The target was a phage integrase from Actinobacillus minor, possibly just one domain of it. The site lay mainly on its β-strands, where an exposed aromatic side chain sat near a positively charged patch. The binder was a helical minibinder of 91 residues.

Target sequence: MKIKNAKPKAKDYSLFDGYNLHLLIKPNNSKLWKFIYQSPETGKRIKLSLGKYPFKTLTEAREEARNYYKLLSDGICPKTHLE

Starting binder: SWRMLRRYGKIFKPLTKEVNRVGREFDAGEGGYTLDDIVKVYNEVDRAWDEFDKEVEKMPKEEEKMKMVRKLRKNQNKNIDILERIIKELQ

Computed backbone of the complex, before any changes:
């Protein structure tokens, strides 16, 4: 994932990093970490906000995404687990 | 409303056909698909699903309608799974 080269566009777009980790790049150049998955409980598509780049680094976002991905592998919904 | 659910069934049907065709062609080594091509299809499905879920939040939760919601969600999740597999292979 090459975040430094990612420039804003007229519409939202995302960079993909694996383990359901996305970086949402908004037209105003805000860069938001998202963890996106289907709830094992409801089937709803859930997009968890993990924080803002660069305050939350790629390494930190990857660690959180890996932890949530493991919960999914165990059949646990990350959103429900946080509540 | 049944009208909203029928509308999204009509929206999702061509998307599912496109994803299935892309999946078959990619697996056969056909179509010459780039990462950008697949990401565009992914974003199209993702946007339609986001809009659908916003409409589902507005409707009264009635069991027969929620059965249809679950069916439509399962179908779109299958579409996303196909596209994410291809994205991983192209990255």

All structures and binding outcomes here came from computer prediction, not from measurement.

At the start, the binder's second and third helices faced the target. Binder Val39, Tyr42 and Ile87 gathered around target Phe16, while acidic residues on helix 2 paired with target Lys44, Arg45 and Lys47. Every swap was in the binder, and each variant was built on and compared with the running best, initially the starting design.

The first variant was Asp46Glu + Glu57Lys. Asp46 had formed salt bridges with target Arg45 and Lys47, and Glu57 with target Lys44. The variant ranked lower. Glu46 kept its bridges, and binder Glu84 gained one to Arg45, but Lys57 found no lasting partner. Placing a positive charge near Lys44 may have contributed.

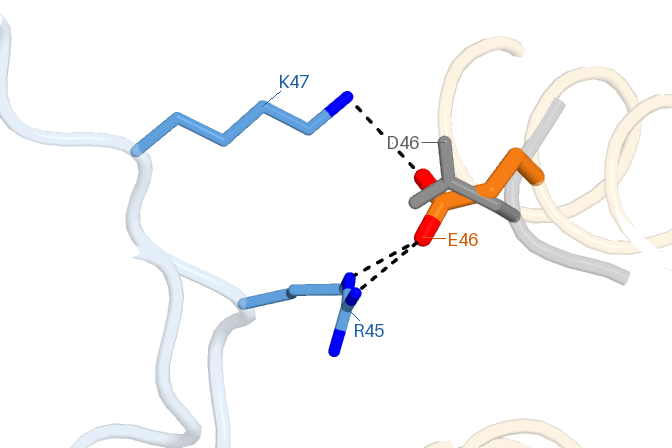
Asp46Glu beside target Arg45 and Lys47, with the old side chain in gray, the new one in orange and target residues in blue. These views use one predicted model apiece and draw its polar contacts as dashes; the text follows the consensus of the predictions, so the two can differ.

Arg73Val + Glu84Asn altered helix 3, where Arg73 had rested against target Gly43 and Lys44 and Glu84 had no regular contact. This was predicted to impair binding severely, and the binder could not be placed reliably. Valine, short and a poor helix former, may have failed to cover Gly43.

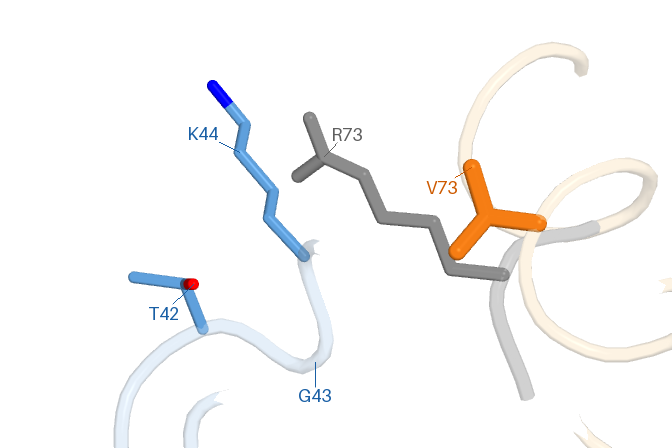
Arg73Val with target Thr42, Gly43 and Lys44.

In Tyr42Asp + Asp53Leu, the tyrosine had lain against target Phe16 and His22 and hydrogen-bonded to Arg45, while Asp53 had only grazed target Lys44 and Arg45. The pair ranked far lower, with no trustworthy binding geometry. A small, charged aspartate was probably a poor substitute for a ring next to Phe16, though the swaps were not tested separately.

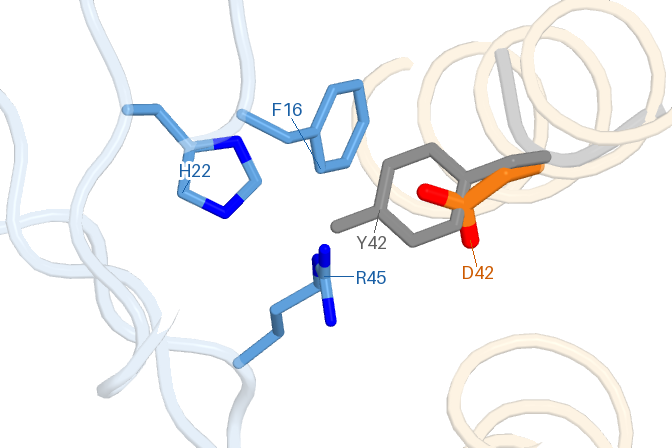
Tyr42Asp, laid onto the earlier design's pose, with target Phe16, His22 and Arg45.

Asp50Ile + Arg73Trp replaced the aspartate that bridged to target Lys47 and the arginine over target Gly43 and Lys44. It was predicted to destabilize the complex, whose arrangement became uncertain. Isoleucine cannot form a salt bridge, but this variant alone could not show which swap was responsible.

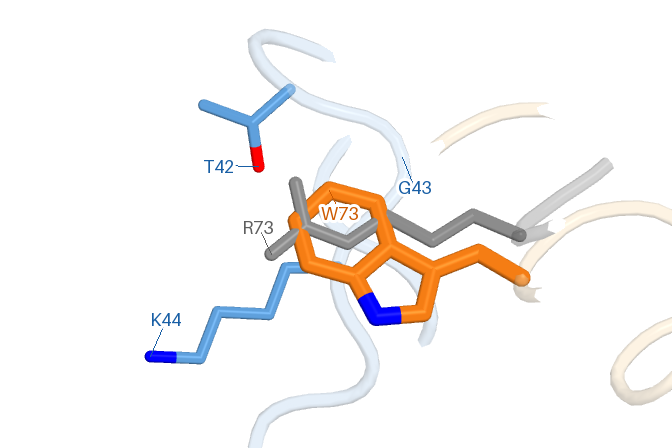
Arg73Trp near target Thr42, Gly43 and Lys44.

Next came Asp46Gly + Arg73Val, at the partner of target Arg45 and Lys47 and again at the contact with Gly43 and Lys44. It ranked far below the running best and gave no dependable pose. Glycine removed a well-placed negative charge and tends to loosen helices, which probably added to any cost of the valine.

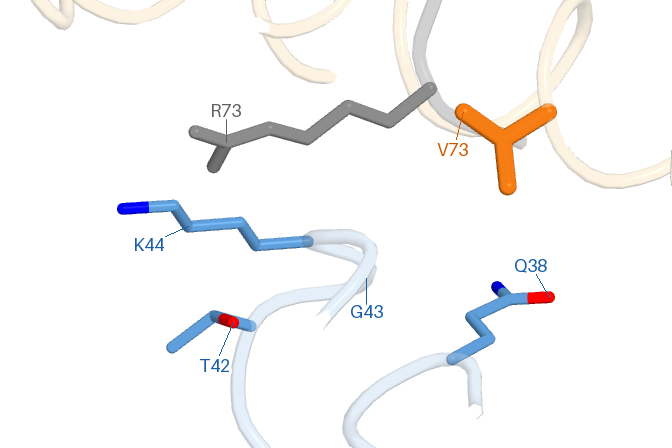
Arg73Val with target Gln38, Thr42, Gly43 and Lys44.

Val45Ile + Trp49Tyr made two conservative swaps in helix 2. Val45 had no lasting target contact, whereas Trp49 had leaned on target Arg45. The prediction was for impaired binding, with the binder's position unresolved. The smaller ring may have covered the arginine less well, or isoleucine may have disturbed the binder's own packing.

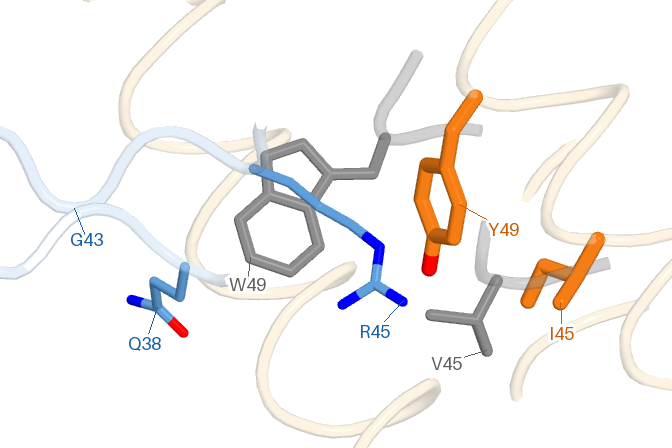
Trp49Tyr and Val45Ile with target Gln38, Gly43 and Arg45.

Glu57Tyr + Lys88Phe put aromatic rings in place of the salt-bridge partner of target Lys44 and a lysine with no steady hold on the target. This variant ranked lower. Neither ring settled against the target, and binder Arg47 came close to the similarly charged target Lys11. The lost bridge and that repulsion were both plausible costs.

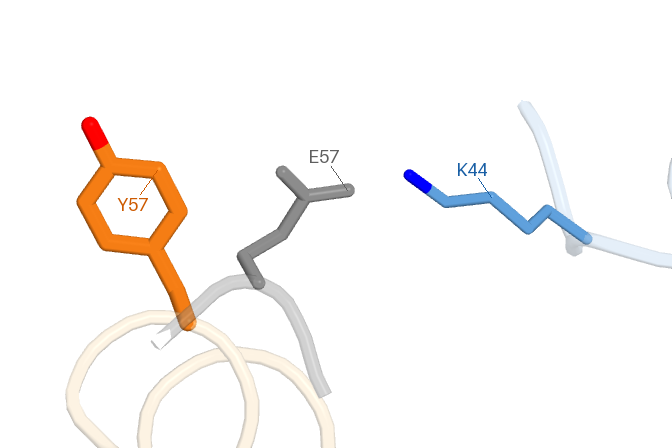
Glu57Tyr beside target Lys44.

Trp49Ala + Arg73Pro exchanged the side chains covering target Arg45 and target Gly43 and Lys44. The swaps were predicted to destabilize the complex. Neither new residue kept a contact, and the binder shifted, bringing its Asn43 to target Tyr13 and its Arg47 to target Lys11 and Asp12. Alanine probably lacked the reach, and proline may have distorted helix 3.

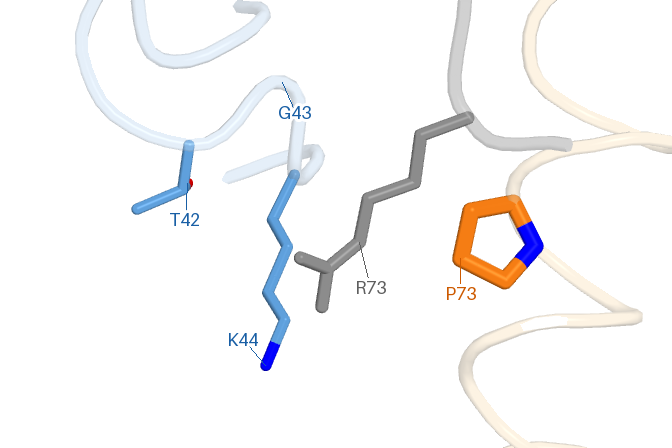
Arg73Pro with target Thr42, Gly43 and Lys44.

In Val39Ala + Glu57Val, the original valine had touched target Phe16 and the glutamate had paired with target Lys44. The result ranked lower, and no pose could be trusted. Thinner packing against Phe16, the missing charge or both could have been the cause.

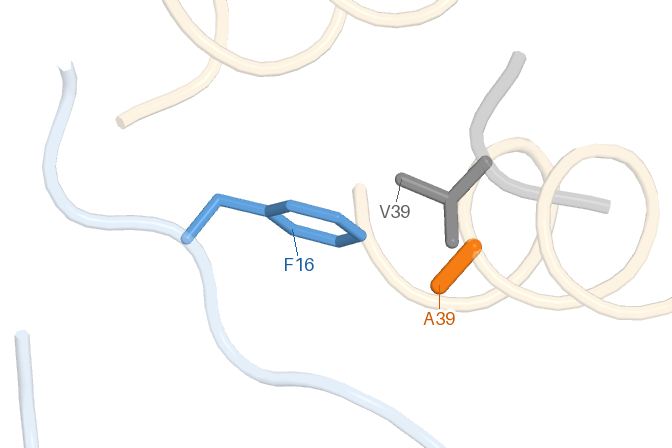
Val39Ala beside target Phe16.

Arg73Glu + Ile87Ser changed helix 3 where it met target Gly43 and Lys44 and where it met target Phe16. Predicted binding was impaired, and the docking was uncertain. Glutamate might have complemented Lys44, but any such benefit seemed to be outweighed, perhaps by the loss of hydrophobic cover on Phe16.

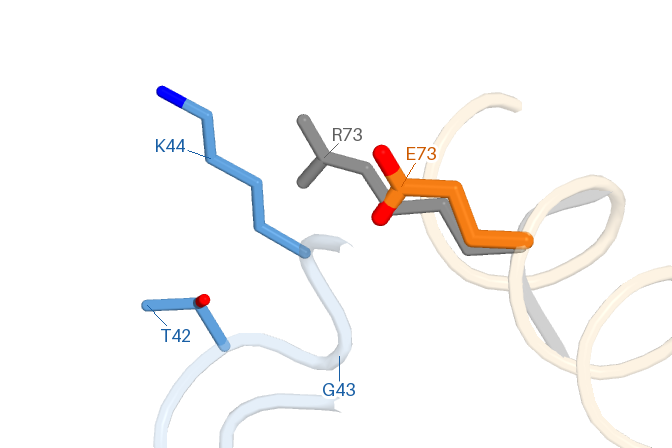
Arg73Glu, overlaid on the earlier design's pose, with target Thr42, Gly43 and Lys44.

Arg73Trp + Lys88Met combined swaps at the arginine over target Gly43 and Lys44 and at the lysine that lacked a partner. It ranked higher and became the running best. Trp73 lay against the same residues as the arginine had, and Met88 reached target Phe16, Asp17 and Gly18. Glycine leaves backbone exposed, which can suit a flat ring, and flexible methionine may have fitted where phenylalanine had not. Since Trp73 was tolerated here, Asp50Ile became the likelier cause of the earlier setback, although Met88 could have accounted for this gain.

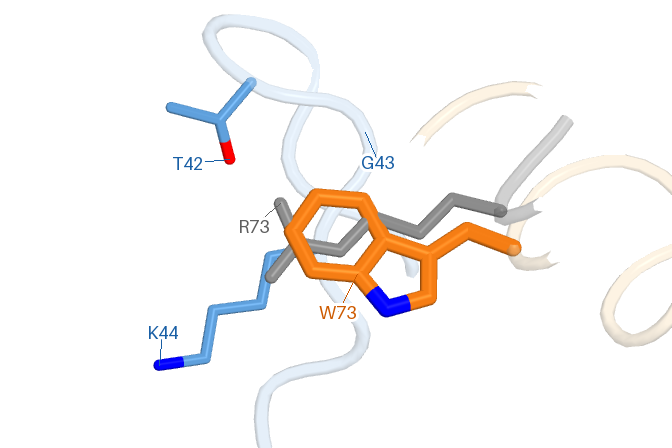
Arg73Trp against target Thr42, Gly43 and Lys44.

Tyr42Leu + Glu84Ala was made on this new background, in which Tyr42 touched target Phe16 and hydrogen-bonded to Arg45, and Glu84 touched Phe16 and hydrogen-bonded to target His22. It was predicted to destabilize the complex. Leu42 still met Phe16 and Ala84 met target Tyr19, but both hydrogen bonds vanished. The binder slid, gaining contacts from target Asp12 to Ser14 while its Ile87 and Gln91 lost their packing on Phe16. The polar groups had probably helped hold it in register.

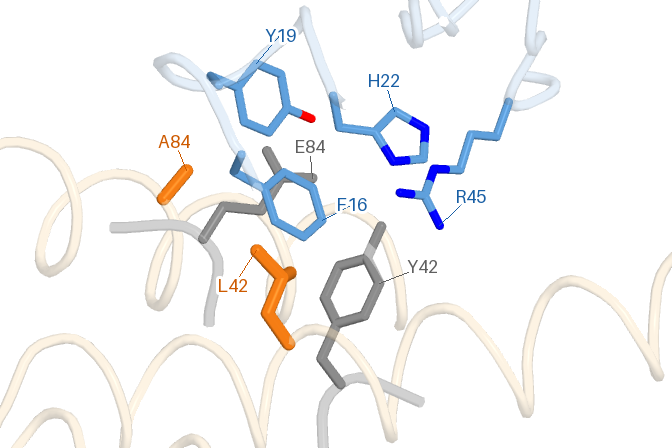
Tyr42Leu and Glu84Ala with target Phe16, Tyr19, His22 and Arg45.

Glu84Gln + Gln91Glu moved a negative charge to the binder's last residue. Glu84 had contacted target Phe16 and His22, and Gln91 had rested on Phe16 and hydrogen-bonded to its backbone. This ranked far lower. Gln84 bonded to target Asn20 instead, Glu91 only brushed Phe16, Asp17 and Gly18, and binder Met88 lost Asp17. Glutamate lacks glutamine's hydrogen-bond donor and may also have been repelled by Asp17.

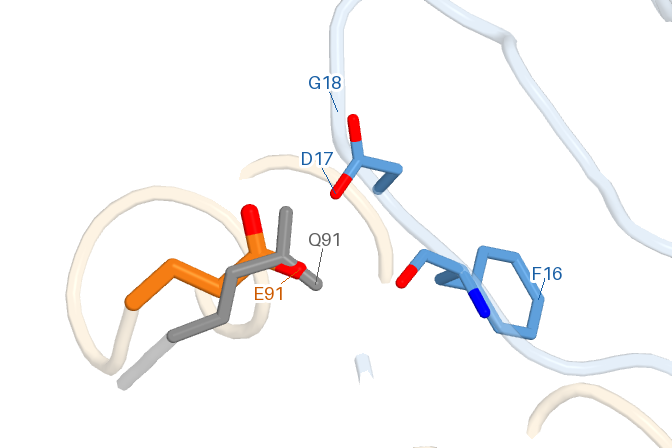
Gln91Glu with target Phe16, Asp17 and Gly18, the old binder laid onto the new pose.

Asp36Ser + Arg70Asn concerned the periphery, as Asp36 had no regular contact and Arg70 merely skimmed target Thr42. The swaps were predicted to impair binding. The contacts stayed essentially the same and did not explain the result.

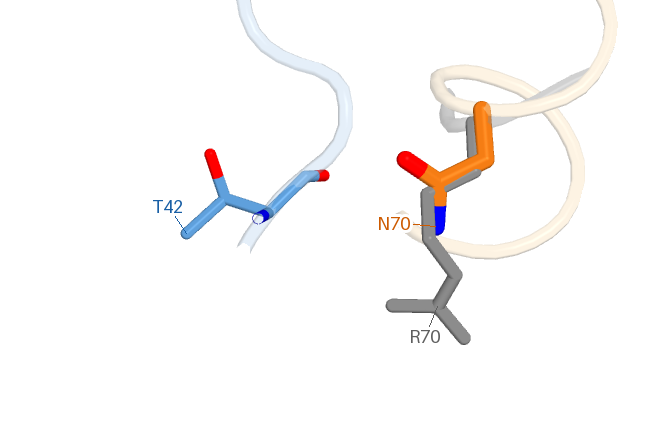
Arg70Asn near target Thr42.

Asn43His + Arg47Glu changed neighbouring turns of helix 2, where neither residue steadily touched the target in the running best. The variant ranked far higher and became the running best. His43 settled against target Tyr13 and Ser14 and hydrogen-bonded to the Ser14 backbone, though binder Met88 lost Asp17 and Gln91 lost its packing on Phe16. Histidine's ability to both pack and hydrogen-bond probably suited this strand. Glu47 made no lasting contact, but may have relieved repulsion from target Lys11, so neither swap could take sole credit.

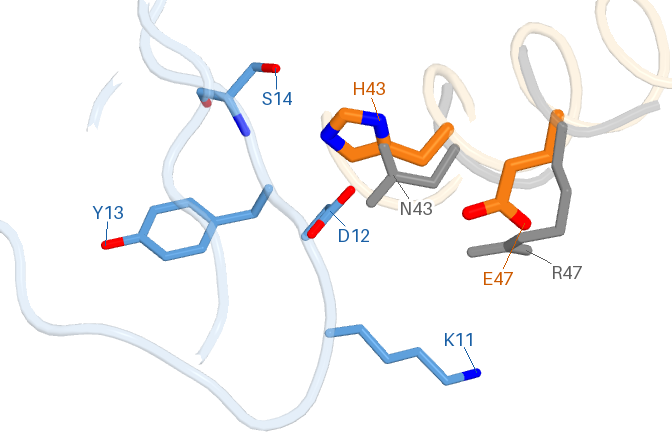
Asn43His and Arg47Glu with target Lys11, Asp12, Tyr13 and Ser14.

Val39Met + Tyr42Met replaced two residues bordering target Phe16, the tyrosine also bonding to target Arg45. It was predicted to destabilize the complex greatly. Met39 touched target Leu15 and Phe16, but Met42 lost hold of the target, and binder His43 lost its contacts with Tyr13 and Ser14. The missing ring and hydroxyl, or crowding by the longer Met39, may have unseated this stretch of helix.

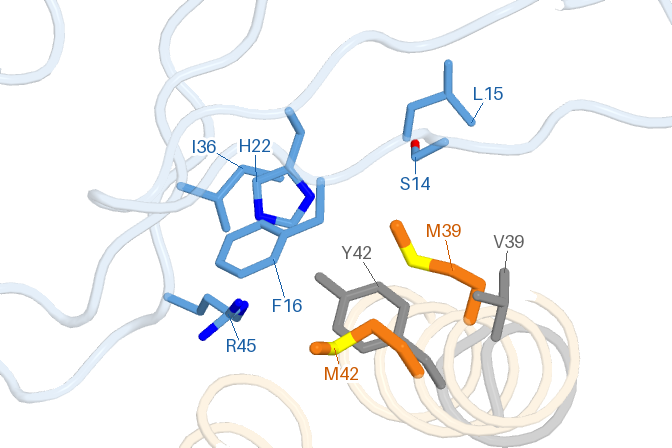
Val39Met and Tyr42Met with target Ser14, Leu15, Phe16, His22, Ile36 and Arg45.

The best design overall carried Asn43His + Arg47Glu + Arg73Trp + Lys88Met. It ranked far higher than the start, and its interface was predicted with confidence.

Final binder: SWRMLRRYGKIFKPLTKEVNRVGREFDAGEGGYTLDDIVKVYHEVDEAWDEFDKEVEKMPKEEEKMKMVRKLWKNQNKNIDILERIIMELQ

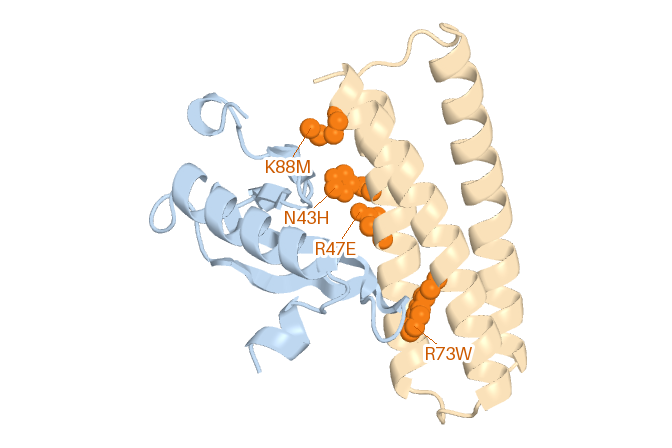
The final complex, with the target in pale blue, the binder in pale orange and side chains differing from the start as orange spheres.

Overall, the predictions favored a binder that surrounded target Phe16 with hydrophobic side chains, here Val39, Tyr42 and Ile87, and answered target Arg45 and Lys47 with acids at binder positions 46 and 50. Target Arg45 was also covered by binder Trp49 and Ile80 and hydrogen-bonded by Tyr42, and every variant replacing that tyrosine ranked lower. Around this core, they favored histidine at binder position 43 for target Tyr13 and Ser14, alongside glutamate at 47, and tryptophan at 73 over target Gly43 and Lys44, together with methionine at 88 by target Gly18. Binder Asn77 and Gln91 supplied amide hydrogen bonds to target Gln38 and the Phe16 backbone.

Because swaps always came in pairs, the things to avoid were inferences. The predictions disfavored shrinking the side chains on target Phe16 and Arg45, removing acids facing the basic patch, putting glycine or proline into the contact helices, and placing a negative side chain near target Asp17.